Researcher: The target is a STAS domain-containing protein from Catenovulum: MTQYTRYQLEKIANITKAEEILNDFRELKVLGQNVKLDASQVERIDTSVLQLIVSLKKSLKEQELELEIENANQVVTNAACICGLNKVLSIN

The starting nanobody is: QVQLQESGGGLVQAGGSLRLSCAVSGSSLNGLIVDWYRQAPGKQRELVASLLRRNIIVYADSVKGRFTITRDNAKNTVYLQMNSLKPEDTAVYYCHAHYYGDDDDDDGEDYWGQGTQVTVSS

Modeller: Every structure and binding outcome here is a computed prediction, not a measurement.

Researcher: Would the p.Asn55His/p.Ile56Met/p.Val58Thr variant outcompete the starting nanobody?

Modeller: No, it is predicted to lose badly. In the starting CDR2, Asn55 hydrogen-bonds to target Gln8 and Glu10, Ile56 sits against target Tyr7, Asp24 and Leu28, and Val58 meets target Gln3. The variant cannot be placed reliably, and no single change can be blamed.

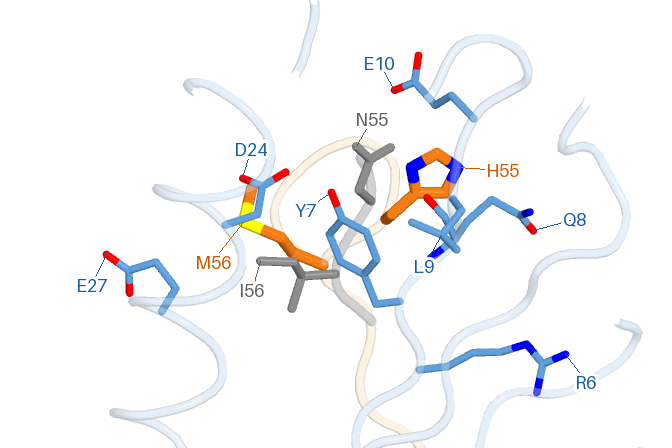
The p.Asn55His/p.Ile56Met changes overlaid on the earlier pose near target Tyr7, Glu10 and Asp24, with old side chains gray, new ones orange and target residues blue. Only one of the repeated predictions is pictured each time, with dashes for its possible hydrogen bonds; the text counts only contacts that most of the models share.

Researcher: Would p.Ile57Met count as an affinity-maturing change?

Modeller: Yes, predicted affinity rises sharply, making this the current lead. This CDR2 position keeps its backbone hydrogen bond to target Arg6 and now also packs against that residue. Flexible methionine may fit better along arginine's hydrocarbon stem. Binder framework residue Asp61 also gains a hydrogen bond to target Thr2 and contact with Gln3.

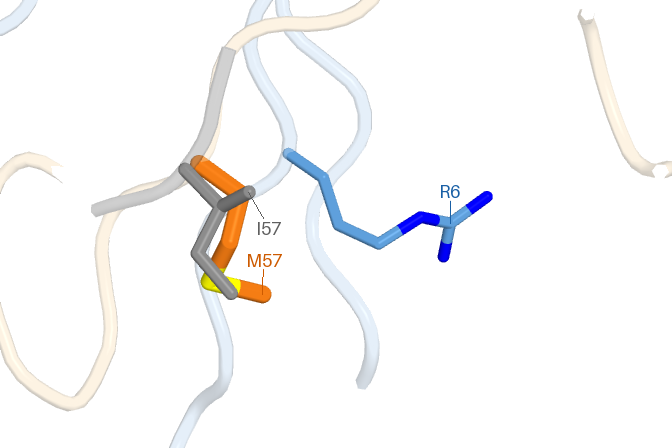
The p.Ile57Met change beside target Arg6.

Researcher: Which way does affinity move with p.Val58Ile?

Modeller: It is predicted to stay put, so valine remains. Both side chains rest against target Gln3, and the extra carbon apparently adds little.

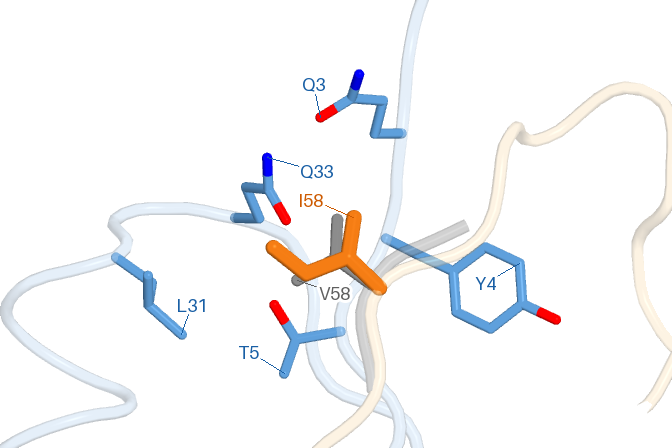
The p.Val58Ile change near target Gln3, Thr5 and Leu31.

Researcher: Does p.Asn55Ile disrupt association?

Modeller: Yes, severely, in the prediction. In the current lead, Asn55 hydrogen-bonds to target Tyr7 and Asp24 and to the Gln8 backbone. Isoleucine instead lies against target Tyr7, Glu27 and Leu28 in a shifted pose. Binder Arg54 takes over the backbone bond, while Arg53 loses its salt bridge to target Glu27. This suggests that position 55 needs a polar side chain.

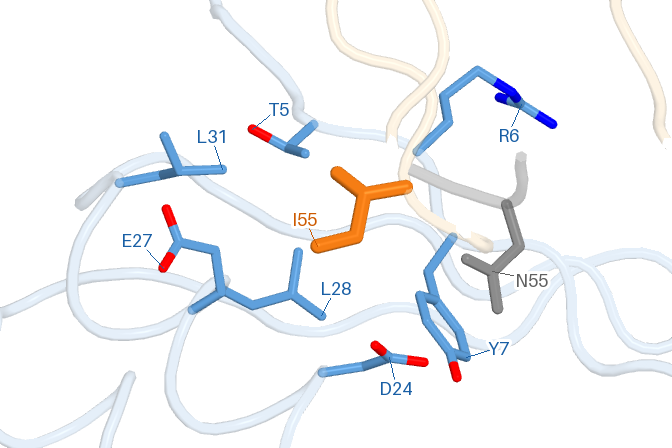
The p.Asn55Ile change near target Tyr7, Glu27 and Leu28.

Researcher: Would p.Arg53Met/p.Tyr59Arg/p.Tyr100Phe be preferred over the current lead?

Modeller: No, the lead is expected to bind far better. In CDR2, Met53 still touches target Glu27 but cannot form a salt bridge. Arg59 loses tyrosine's packing against target Tyr4 and Arg6, and brings a like charge toward the latter. The pose moves, and CDR3 Phe100 meets target Arg26, Glu27 and Val30. The three effects cannot be separated.

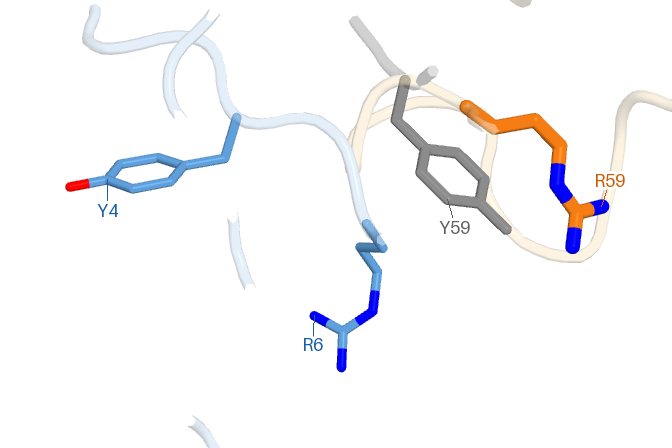
The p.Tyr59Arg change beside target Tyr4 and Arg6.

Researcher: Would p.Leu52Tyr/p.Arg53Leu/p.Tyr100Phe outcompete the current lead?

Modeller: No, it is predicted to fall far behind. Binder Tyr52 preserves contact with target Leu31, but Leu53 gives up the salt bridge to target Glu27, and Phe100 finds no stable partner. Binder Asn55 also trades hydrogen bonds with target Tyr7 and Asp24 for one with Glu10. Lost charge pairing may contribute, though it is not isolated.

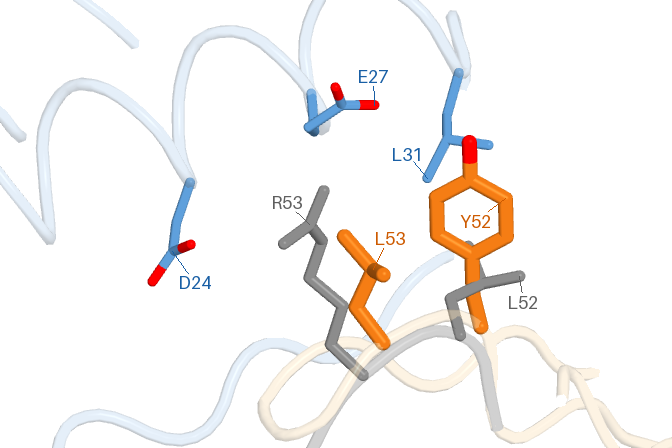
The p.Leu52Tyr/p.Arg53Leu changes near target Asp24, Glu27 and Leu31.

Researcher: Would p.Tyr59Ile mature affinity?

Modeller: No, it erodes predicted affinity. Binder Tyr59 lies against target Tyr4 and Arg6 and bonds to the Tyr4 backbone. Isoleucine packs and bonds only with Arg6, and a new salt bridge from binder Arg53 to target Asp24 does not compensate. The broad aromatic ring probably spans the two strand residues better.

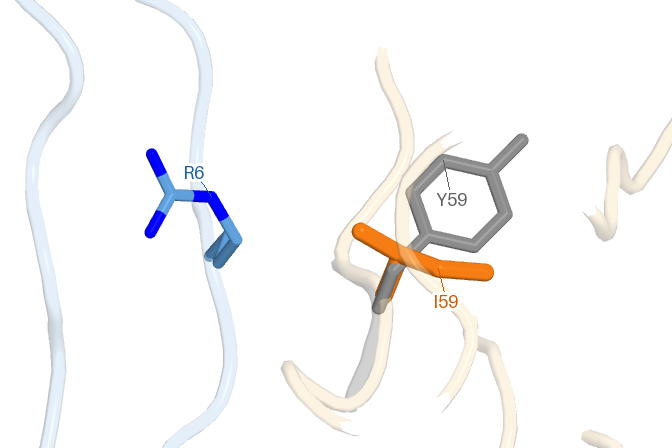
The p.Tyr59Ile change beside target Arg6, with the old binder overlaid on the new pose.

Researcher: Where does affinity go with p.Leu52Arg/p.Ile56Asn/p.Tyr59Asn?

Modeller: Steeply downward, by prediction. The original residues cover target Leu31, Leu28, Tyr7 and Tyr4, and strongly polar replacements probably suit those surfaces poorly. No dependable pose emerges to show the new contacts.

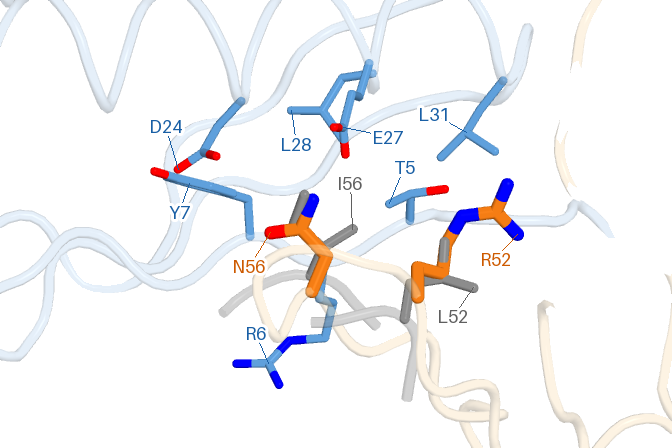
The p.Leu52Arg/p.Ile56Asn changes near target Tyr7, Leu28 and Leu31.

Researcher: Does p.Arg53Ala/p.Asn55Arg/p.Ile56Tyr disrupt association?

Modeller: Yes, modelled association suffers greatly. Alanine cannot keep the salt bridge to target Glu27, and tyrosine may crowd the space by target Tyr7 and Leu28. The variant's placement is uncertain, so these are inferences, and the effect of binder Arg55 is unclear.

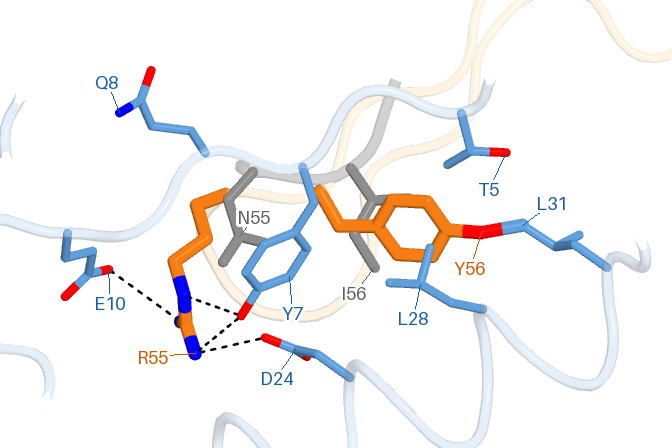
The p.Asn55Arg/p.Ile56Tyr changes near target Tyr7, Glu10, Asp24 and Leu28.

Researcher: Would p.Asn55Phe/p.Ile56Phe/p.Tyr59Val be preferred for engaging the target?

Modeller: No, the current lead is predicted to bind much better. The changes remove the polar amide at 55, add bulk at 56 and take away the ring beside target Tyr4. Any of these could hurt, but there is no trustworthy pose to distinguish them.

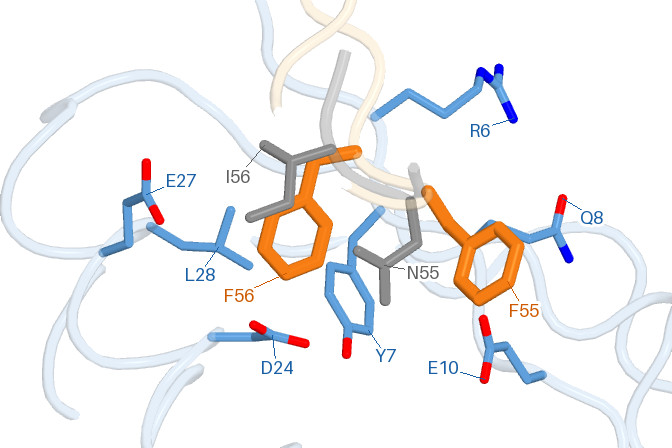
The p.Asn55Phe/p.Ile56Phe changes overlaid on the earlier pose near target Tyr7, Asp24 and Leu28.

Researcher: Would p.Leu52Val/p.Asn55Lys/p.Tyr100Arg outcompete the current lead?

Modeller: Yes, it is expected to, and all three changes join Met57 in the current lead. Lys55 keeps the hydrogen bonds to target Tyr7 and Gln8 and adds salt bridges to Glu10, Glu20 and Asp24. Binder Val52 leaves target Leu31 and only grazes Glu27, while binder Arg100 makes no lasting contact. A long, positive side chain reaching an acidic cluster is the likeliest explanation, although no variant isolates that change.

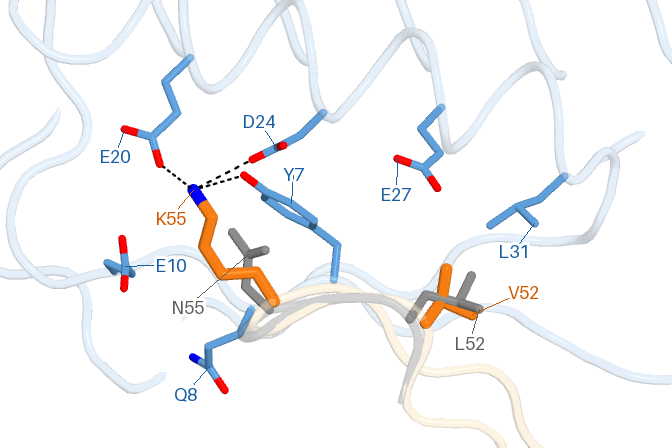
The p.Leu52Val/p.Asn55Lys changes near target Glu10, Glu20, Asp24 and Leu31.

Researcher: Would p.Asp103Tyr be affinity-maturing?

Modeller: No, computed affinity stays flat, and aspartate is kept. Neither residue at this CDR3 position engages the target consistently.

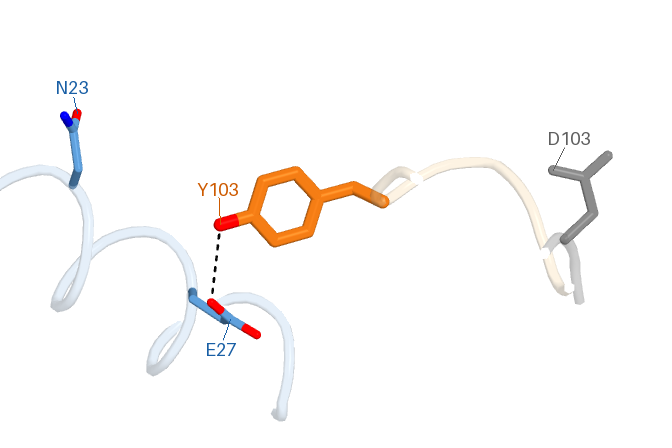
The p.Asp103Tyr change with target Asn23 and Glu27, the old binder overlaid on the new pose.

Researcher: Which direction does affinity take with p.Lys55Pro?

Modeller: Downward, in the prediction. Proline keeps the backbone bond to target Gln8 and touches Tyr7 and Asp24, but loses lysine's salt bridges and its hydrogen bond to Tyr7. Binder Arg54 also loses its bridge to target Glu20, though Arg53 gains one to target Asp24. That supports a role for positive charge at 55.

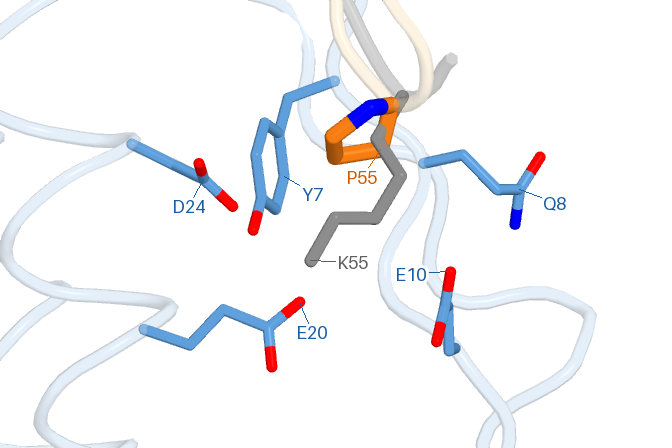
The p.Lys55Pro change near target Gln8, Glu10, Glu20 and Asp24.

Researcher: Does p.Val34Met disrupt association?

Modeller: No, predicted association is essentially unaffected, and valine stays. This CDR1 position has no persistent target contact with either side chain.

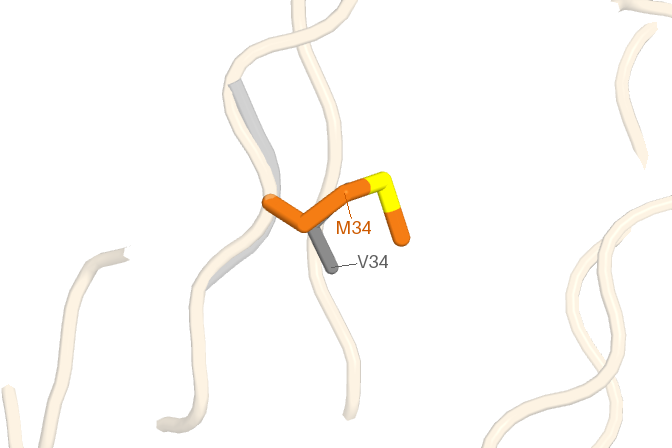
The p.Val34Met change, with no target residue close enough to draw.

Researcher: Would p.Val34Met/p.Lys55Arg/p.Val58Ile be preferred over the current lead?

Modeller: No, neither is predicted to bind better, so the lead stands. Binder Arg55 reproduces lysine's salt bridges to target Glu10, Glu20 and Asp24, Ile58 still meets target Gln3, and Met34 stays off the interface. Arginine thus seems acceptable at 55, hinting that the earlier variant carrying it suffered from its other changes.

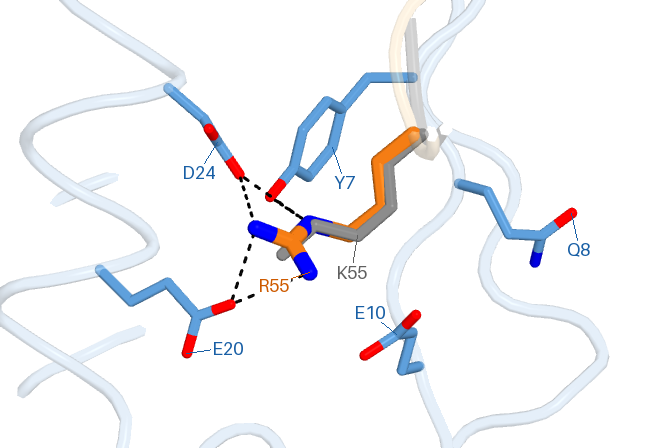
The p.Lys55Arg change near target Glu10, Glu20 and Asp24.

Researcher: Would p.Asp110Arg outcompete the current lead?

Modeller: Probably not, as they are evenly matched in the prediction, and aspartate is retained. This CDR3 position makes no sustained target contact before or after the charge reversal.

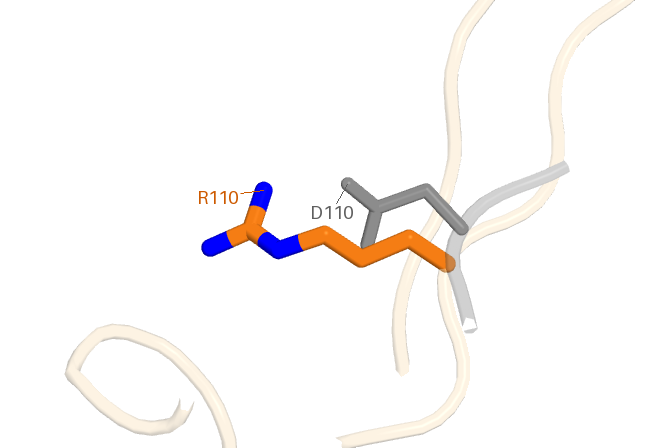
The p.Asp110Arg change, with no target residue within drawing range.

Researcher: Which design comes out best overall?

Modeller: The p.Leu52Val/p.Asn55Lys/p.Ile57Met/p.Tyr100Arg variant, which has a confidently modelled interface and is predicted to bind far better than the start: QVQLQESGGGLVQAGGSLRLSCAVSGSSLNGLIVDWYRQAPGKQRELVASLVRRKIMVYADSVKGRFTITRDNAKNTVYLQMNSLKPEDTAVYYCHAHYRGDDDDDDGEDYWGQGTQVTVSS

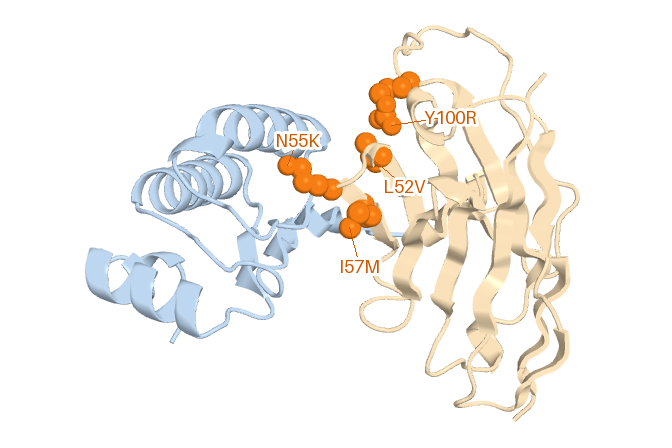
The whole final complex, with the target pale blue, the binder pale orange and side chains that differ from the start as orange spheres.

Researcher: What does this target want from a binder?

Modeller: The predictions favor a CDR2 that pairs with the target's strand, with binder positions 55, 57 and 59 making backbone bonds to target Gln8, Arg6 and Tyr4. They favor methionine at 57 and tyrosine at 59 for packing along that strand. Positive side chains suit the neighboring acidic surface: lysine or arginine at 55 for target Glu10, Glu20 and Asp24, binder Arg54 for the same glutamates, and binder Arg53 for target Glu27. Isoleucine at 56 fits against target Tyr7 and Leu28.

The predictions argue against isoleucine or proline at 55 and against losing the ring at 59. Replacing binder Arg53 or Ile56 also looks risky, though that evidence comes only from combined changes. Isoleucine at 58 and the changes at 34, 103 and 110 are tolerated but bring no predicted gain.